A binder for this site on a bacterial cysteine methyltransferase had to cover exposed hydrophobic side chains while accommodating the charges around them. The surface was mostly helical, with a phenylalanine and two leucines among glutamates, an arginine and a lysine, and the adjoining loops added an aspartate and two tryptophans.

The target sequence was: MSFFKEVYRVVKKIPKGKVLSYGQVAAMLGNPRAARQVGWALNGLQKSEKGMTETPWWRVVNKVGYLSIRGDDPTVKFLQRELLEKEGIKVSEEMVVDMDVYGWRQ

The starting binder, a 117-residue nanobody, was: QVQLQESGGGLVQAGGSLRLSCAASGSIFSKNIMGWYRQAPGKQRELVAVISGGRTESADSVKGRFTISRDNAKNTVYLQMDSLRPEDTAVYYCNAIIPTPRILRYWGQGTQVTVSS

Computed backbone of the complex, before any changes:
Amino acid sequence: MSFFKEVYRVVKKIPKGKVLSYGQVAAMLGNPRAARQVGWALNGLQKSEKGMTETPWWRVVNKVGYLSIRGDDPTVKFLQRELLEKEGIKVSEEMVVDMDVYGWRQ
Amino acid sequence: QVQLQESGGGLVQAGGSLRLSCAASGSIFSKNIMGWYRQAPGKQRELVAVISGGRTESADSVKGRFTISRDNAKNTVYLQMDSLRPEDTAVYYCNAIIPTPRILRYWGQGTQVTVSS
């Protein structure tokens, strides 16, 4: 199974109302140094309508809780905020989620 | 479904102003992420400005000159364009993103803005 498909499987396990960091996802895959590659996998979803609906990519943030998803379209971070807020996750004016409150402890 | 209709384009002299309008139909407008993009001949389409939940951002090339705003009662988003330059000449497109797990984008047909020197 490709690394990207493994990322999507882990991300699908994140419960509604909880988040993980890119590094936490990488660690769950047995490769804690692969946080950047997790980011690449999630950026790849932005080009697939089916992938975007099946994988809760918005539940992944950086290690301090910042909405840092990279893409060709800078509006994606605003979409991420809207999706998180619909789940009851508070996002600060600085685009940061409180990882102590919303971080998923698997 | 969202349908978008731009208006307000035209010919203007450098230093002048235009206001573009984008009328939206369909779903709950106030929850959409609304934006303006432009495409000059031979160039890639680029983001000009975006509005979401009362927050706005503009591209560096237009910062201080262009202002995006939204009137939820009229289901309309605006782009106020001041201090226009010839390099602002492009087709301007309205865009809506529906905040669902799937990124659903809708585009208007575009309106031509031409800035003469």

Residues are numbered sequentially along each chain, not by an antibody scheme. All structures and binding effects here were computed, and experiments might show something different. A script chose each swap and applied it to the best design so far, called the template.

At the outset, the binder's Ile33, Val50 and Ile97 covered the target's Phe78 and Leu79, while its Tyr37 and Arg105 held target Asp73. The CDR3 loop also reached across to target Glu49, Met52 and Trp58.

On the matter of E57D, predicted binding was essentially unaffected. The binder's Glu57, in CDR2, lay against target Phe78, and the shorter aspartate did too. The extra methylene apparently mattered little, and the starting design remained the template.

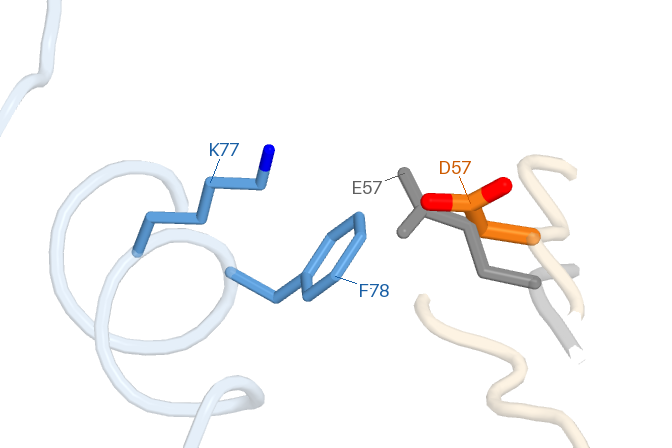
E57D is shown beside target Lys77 and Phe78, with the old side chain gray, the new one orange and target residues blue. Dashes in these pictures mark polar contacts in a single prediction; the text goes by what most predictions agree on, which may be fewer bonds.

Once P99I was made in CDR3, the modelled interaction was strengthened. Proline had rested on target Glu82 and made a backbone hydrogen bond to Lys86, whereas isoleucine packed against both and reached Leu79 as well. The added hydrophobic coverage probably outweighed the loss of contacts from binder Ile33 to target Phe78 and from binder Pro101 to target Trp58. This design became the template.

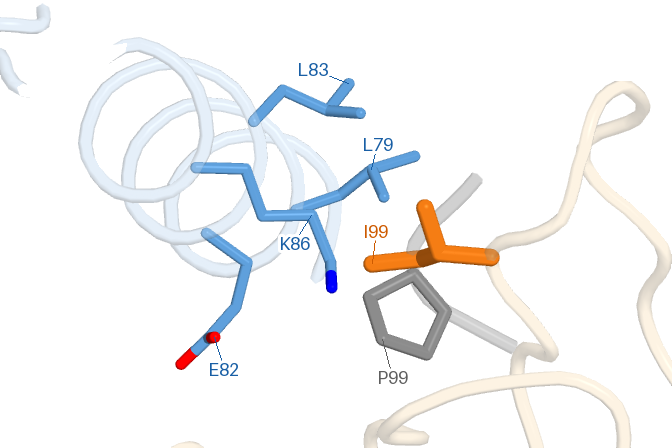
P99I is shown with target Leu79, Glu82, Leu83 and Lys86.

I103G made predicted binding far stronger. This CDR3 isoleucine had touched target Leu79 and hydrogen-bonded through its backbone to Thr53, while glycine only grazed Leu79. The gains lay elsewhere: binder Ile33 returned to target Phe78, Tyr37 shifted its packing from target Thr75 to Asp73, and the Ile99 backbone bonded to target Lys86. Removing the side chain, or freeing the backbone, may have let the whole binder seat better. Gly103 was carried forward.

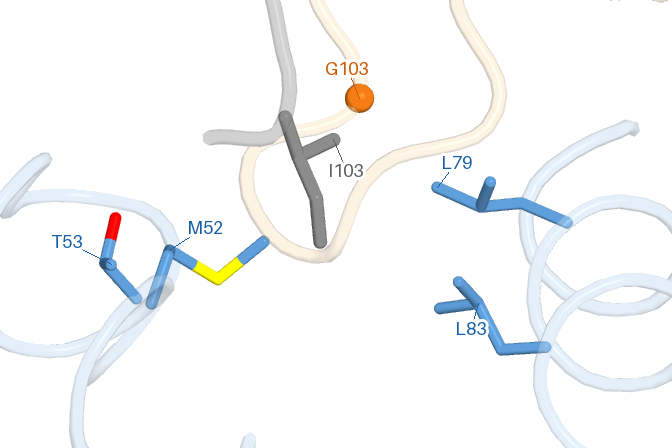
I103G is shown with target Met52, Thr53, Leu79 and Leu83.

With I99L, computed binding suffered. Leucine kept the contact with target Glu82 but lost the backbone hydrogen bond to Lys86. Since the two side chains are isomers, shape was the likely cause: isoleucine branches at the beta carbon, which restricts the backbone and puts bulk close to it. Ile99 stayed.

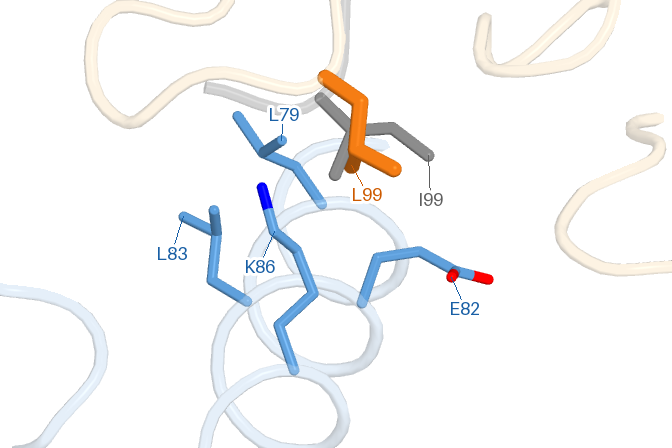
I99L is shown beside target Leu79, Glu82, Leu83 and Lys86.

Once I99Y+P101V was introduced, the predicted interaction was severely undermined. In the template, Ile99 met target Glu82 and Lys86, while Pro101 lay on target Trp58 and made a backbone hydrogen bond to Trp57. The variant could not be placed reliably on the target, so there were no new contacts to interpret, and neither swap could be blamed alone. Both were dropped.

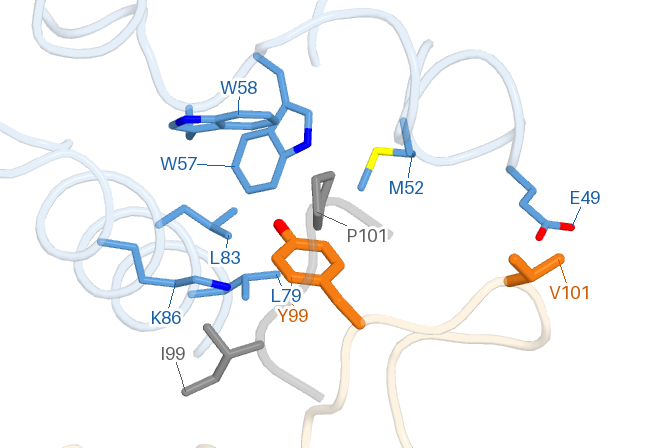
I99Y+P101V is laid onto the earlier design's pose, near target residues including Trp57, Trp58, Leu79 and Lys86.

P101L made modelled binding much weaker and was not kept. Leucine still reached target Trp58 and added Thr53, but the backbone bond to Trp57 disappeared, as did the packing of binder Tyr37 on target Asp73. Proline's ring probably held the loop in a shape that a more flexible hydrophobic residue could not maintain.

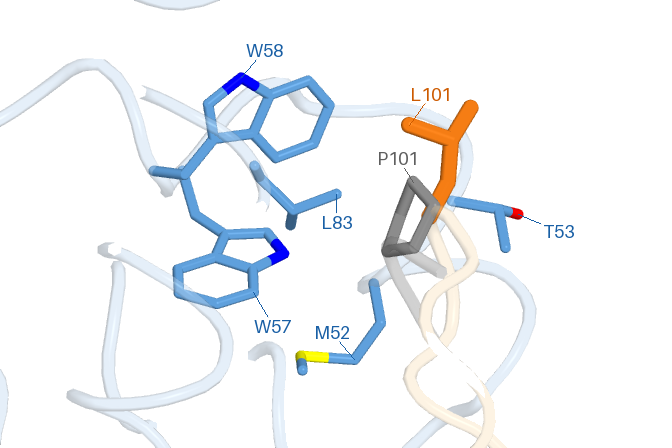
P101L is shown with target Met52, Thr53, Trp57, Trp58 and Leu83.

As for I99V, predicted binding was about the same, and the template stood. Valine lacked the backbone bond to target Lys86 but packed against Leu79 and Glu82. That bond therefore seemed dispensable, and beta branching, which valine shares with isoleucine, looked the better explanation for leucine's poorer showing at this position.

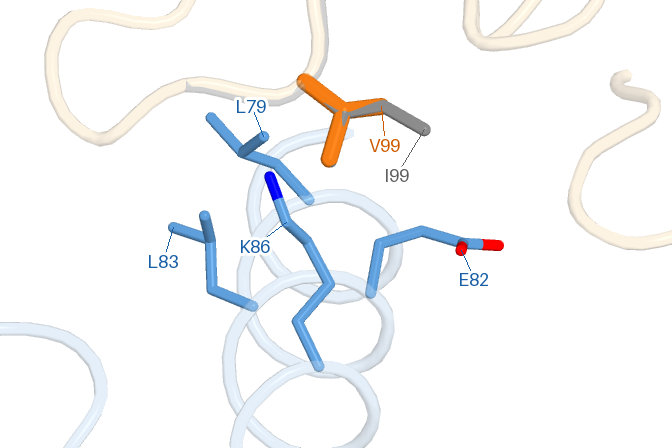
I99V is shown against target Leu79, Glu82, Leu83 and Lys86.

Once G103D was made, the computed interaction was greatly weakened. Where glycine had only brushed target Leu79, aspartate pressed against both Met52 and Leu79. A carboxylate is costly to strip of water beside nonpolar residues, and this one probably also brought back the crowding that glycine had relieved. Gly103 was retained.

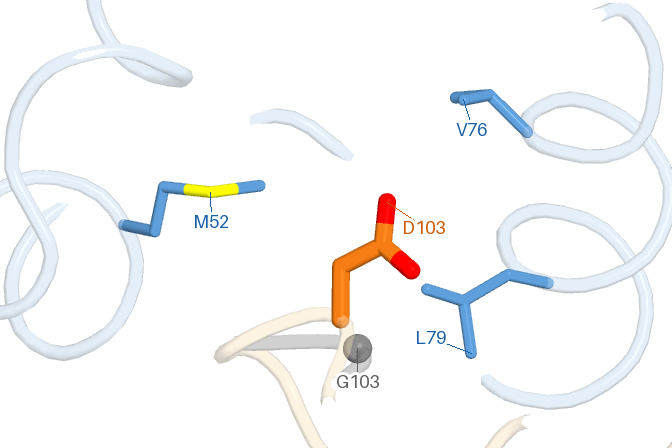
G103D is shown with target Met52, Val76 and Leu79.

P101Y made predicted binding far weaker and was discarded. Tyrosine gave up proline's contacts with both target tryptophans and scarcely reached Thr53. Next door, binder Arg102 lost its salt bridge to target Glu49 and moved onto Thr53 and Trp58. The loop seemed to have rearranged because the large ring would not fit where proline had sat.

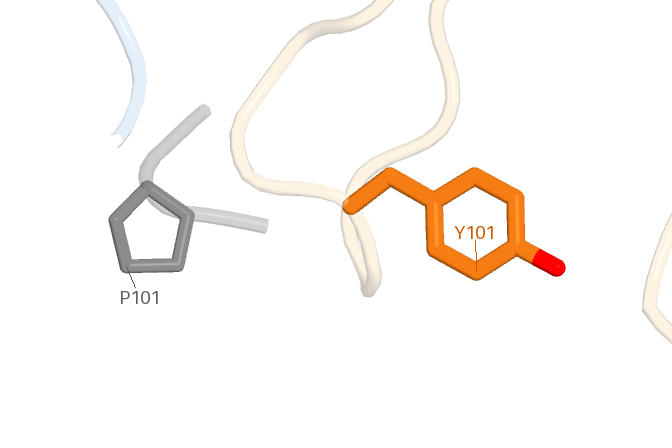
P101Y is shown with the old binder laid onto the new pose and no target residue close enough to draw.

In the case of N32L+R102L, predicted binding improved. Binder position 32, in CDR1, had no consistent target contact as either asparagine or leucine. In CDR3, Leu102 gave up arginine's salt bridge to target Glu49 but still packed against that residue and added Met52. Trading an exposed ion pair for hydrophobic contact can be favorable, although an indirect effect of Leu32 could not be excluded. Both swaps entered the template.

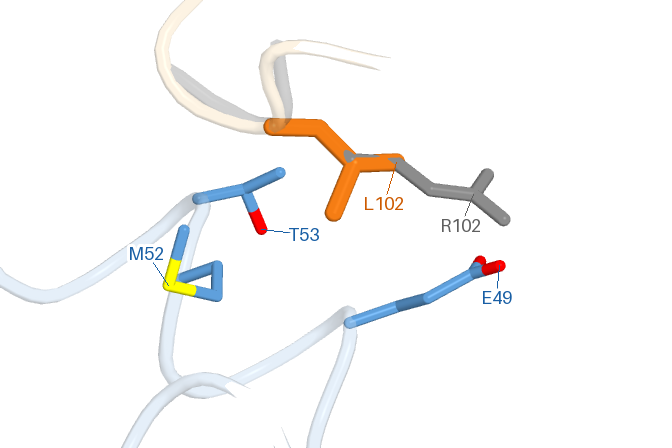
R102L is shown with target Glu49, Met52 and Thr53.

Once S52N was made in CDR2, the modelled interaction was undermined. Asparagine preserved serine's hydrogen bond to target Glu82 and added packing on Phe78 and Glu82. However, binder Ile33 lost contact with target Glu82, and binder Tyr37 lost both its hydrogen bond and its packing with target Asp73. The larger side chain may have nudged the binder out of register. Ser52 stayed.

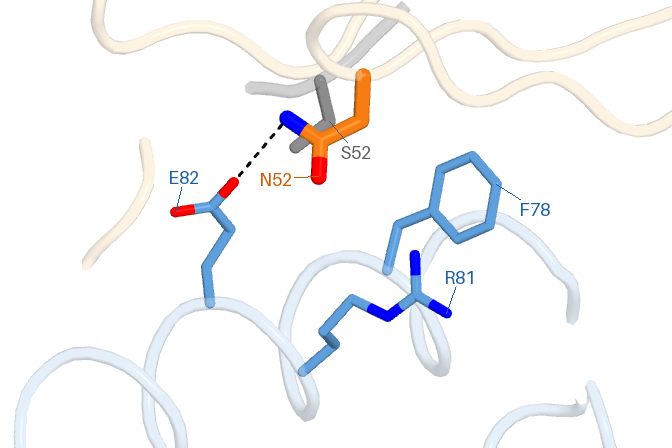
S52N is shown with target Phe78, Arg81 and Glu82.

T100V made computed binding much weaker. This CDR3 threonine had only skimmed target Leu79 and Leu83, whereas valine settled on Lys86, and binder Pro101 came away from target Trp57 and Trp58. Valine is nearly the same size but has a methyl in place of the hydroxyl, so that hydroxyl may have helped to shape the loop. The template kept Thr100.

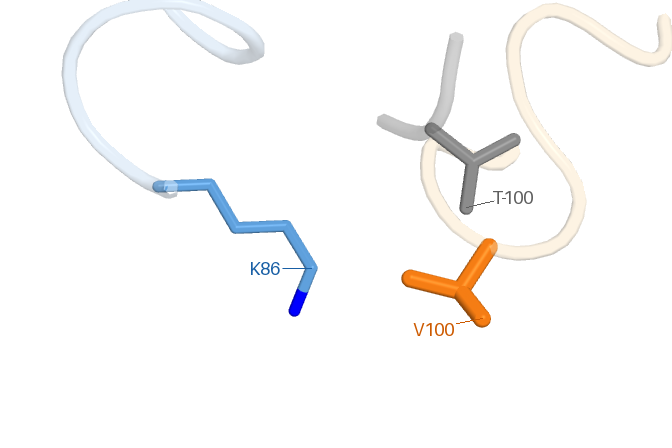
T100V is shown near target Lys86, with the old binder laid onto the new pose.

With G103I, which restored the starting residue, predicted binding suffered badly. Isoleucine packed against target Met52 and Leu79 and recovered the backbone bond to Thr53, all more than glycine had offered. Yet binder Pro101 lost both target tryptophans, and binder Tyr37 its packing on target Asp73. Contacts at position 103 apparently came at the expense of better ones elsewhere, and glycine stayed.

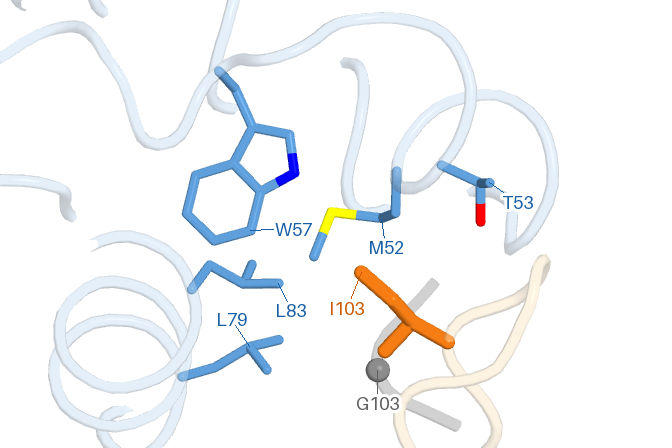
G103I is shown with target Met52, Thr53, Trp57, Leu79 and Leu83.

Once L102P was made, the modelled interaction was sharply weakened. Leucine had lain against target Glu49 and Met52, but proline sat on Thr53, Trp58 and Leu83, while binder Pro101 lost its hold on target Trp57 and Trp58. A second consecutive proline probably redirected the backbone and displaced the first. Leu102 was retained.

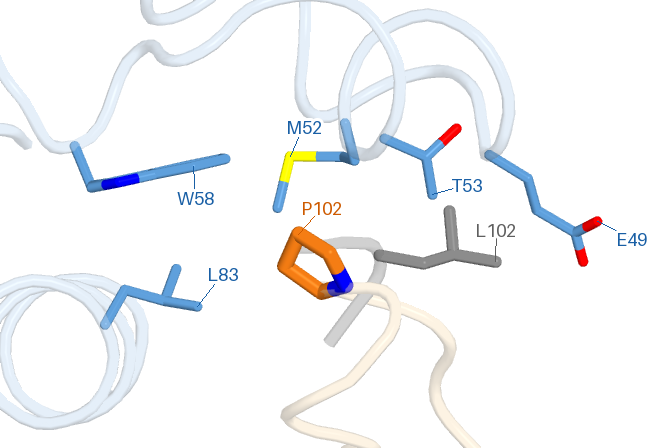
L102P is shown with target Glu49, Met52, Thr53, Trp58 and Leu83.

I97M+P101D made predicted binding far weaker. Methionine kept the contact that Ile97, in CDR3, had made with target Leu79. Aspartate lost both target tryptophans and only brushed Thr53, and binder Arg55 gave up a salt bridge to target Glu85 for contacts with Glu93. The other results at position 101 made aspartate the likelier cause, but the swaps were not tested separately. Neither was kept.

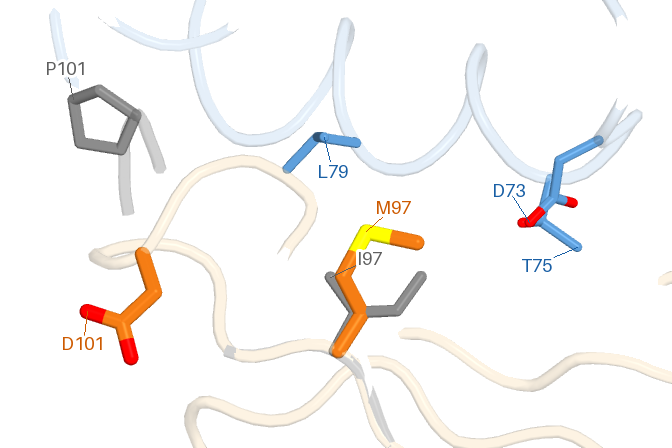
I97M+P101D is shown with target Asp73, Thr75 and Leu79, with the old binder laid onto the new pose.

On the matter of I99E, computed binding suffered. In this template, isoleucine packed against target Leu79 and Glu82. Glutamate gained a salt bridge and a backbone hydrogen bond to target Lys86, but it lost Leu79 and placed its charge close to that of Glu82. Repulsion and lost hydrophobic contact plausibly outweighed the new ion pair, and Ile99 stayed.

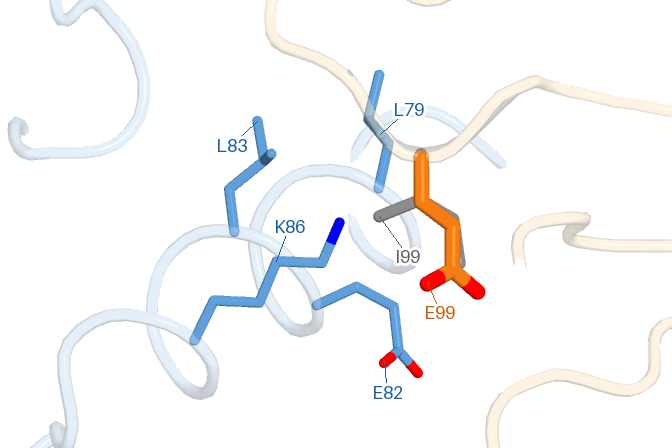
I99E is shown among target Leu79, Glu82, Leu83 and Lys86.

The best design overall was N32L+P99I+R102L+I103G, which had a confidently modelled interface and was predicted to bind far better than the start.

Its sequence was: QVQLQESGGGLVQAGGSLRLSCAASGSIFSKLIMGWYRQAPGKQRELVAVISGGRTESADSVKGRFTISRDNAKNTVYLQMDSLRPEDTAVYYCNAIIITPLGLRYWGQGTQVTVSS

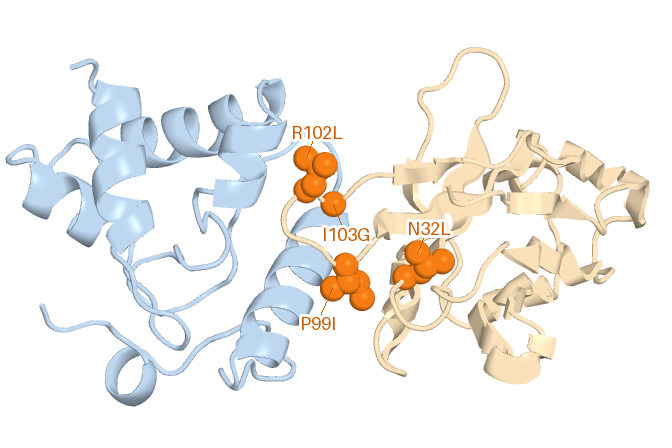
The whole final complex is shown with the target pale blue, the binder pale orange and the side chains that differ from the start as orange spheres.

For this target, the predictions favored a hydrophobic center with polar partners at its edge. The binder's Ile33, Val50, Ile97 and Ile99 covered target Phe78 and Leu79, and its framework Leu47 lay on target Pro74 and Thr75. Around them, binder Tyr37 and Arg105 held target Asp73, Ser52 bonded to target Glu82, and Arg55 paired with target Glu85. Most of these binder positions were never varied, so their roles rested on modelled contacts alone. In CDR2, the small serine was preferred to asparagine at 52, and either acidic residue served at 57.

In CDR3, the predictions favored a beta-branched hydrophobic residue at 99, threonine at 100, proline at 101 against the target's tryptophans, and glycine at 103. Leucine suited 102, at least alongside Leu32. They disfavored an acid at 99 or 103, bulk at 103, a second proline at 102, and every design that replaced Pro101. Extra contacts at a swapped residue were a poor guide, because several designs that gained them lost contact with target Asp73 or the tryptophans and were predicted to bind more weakly.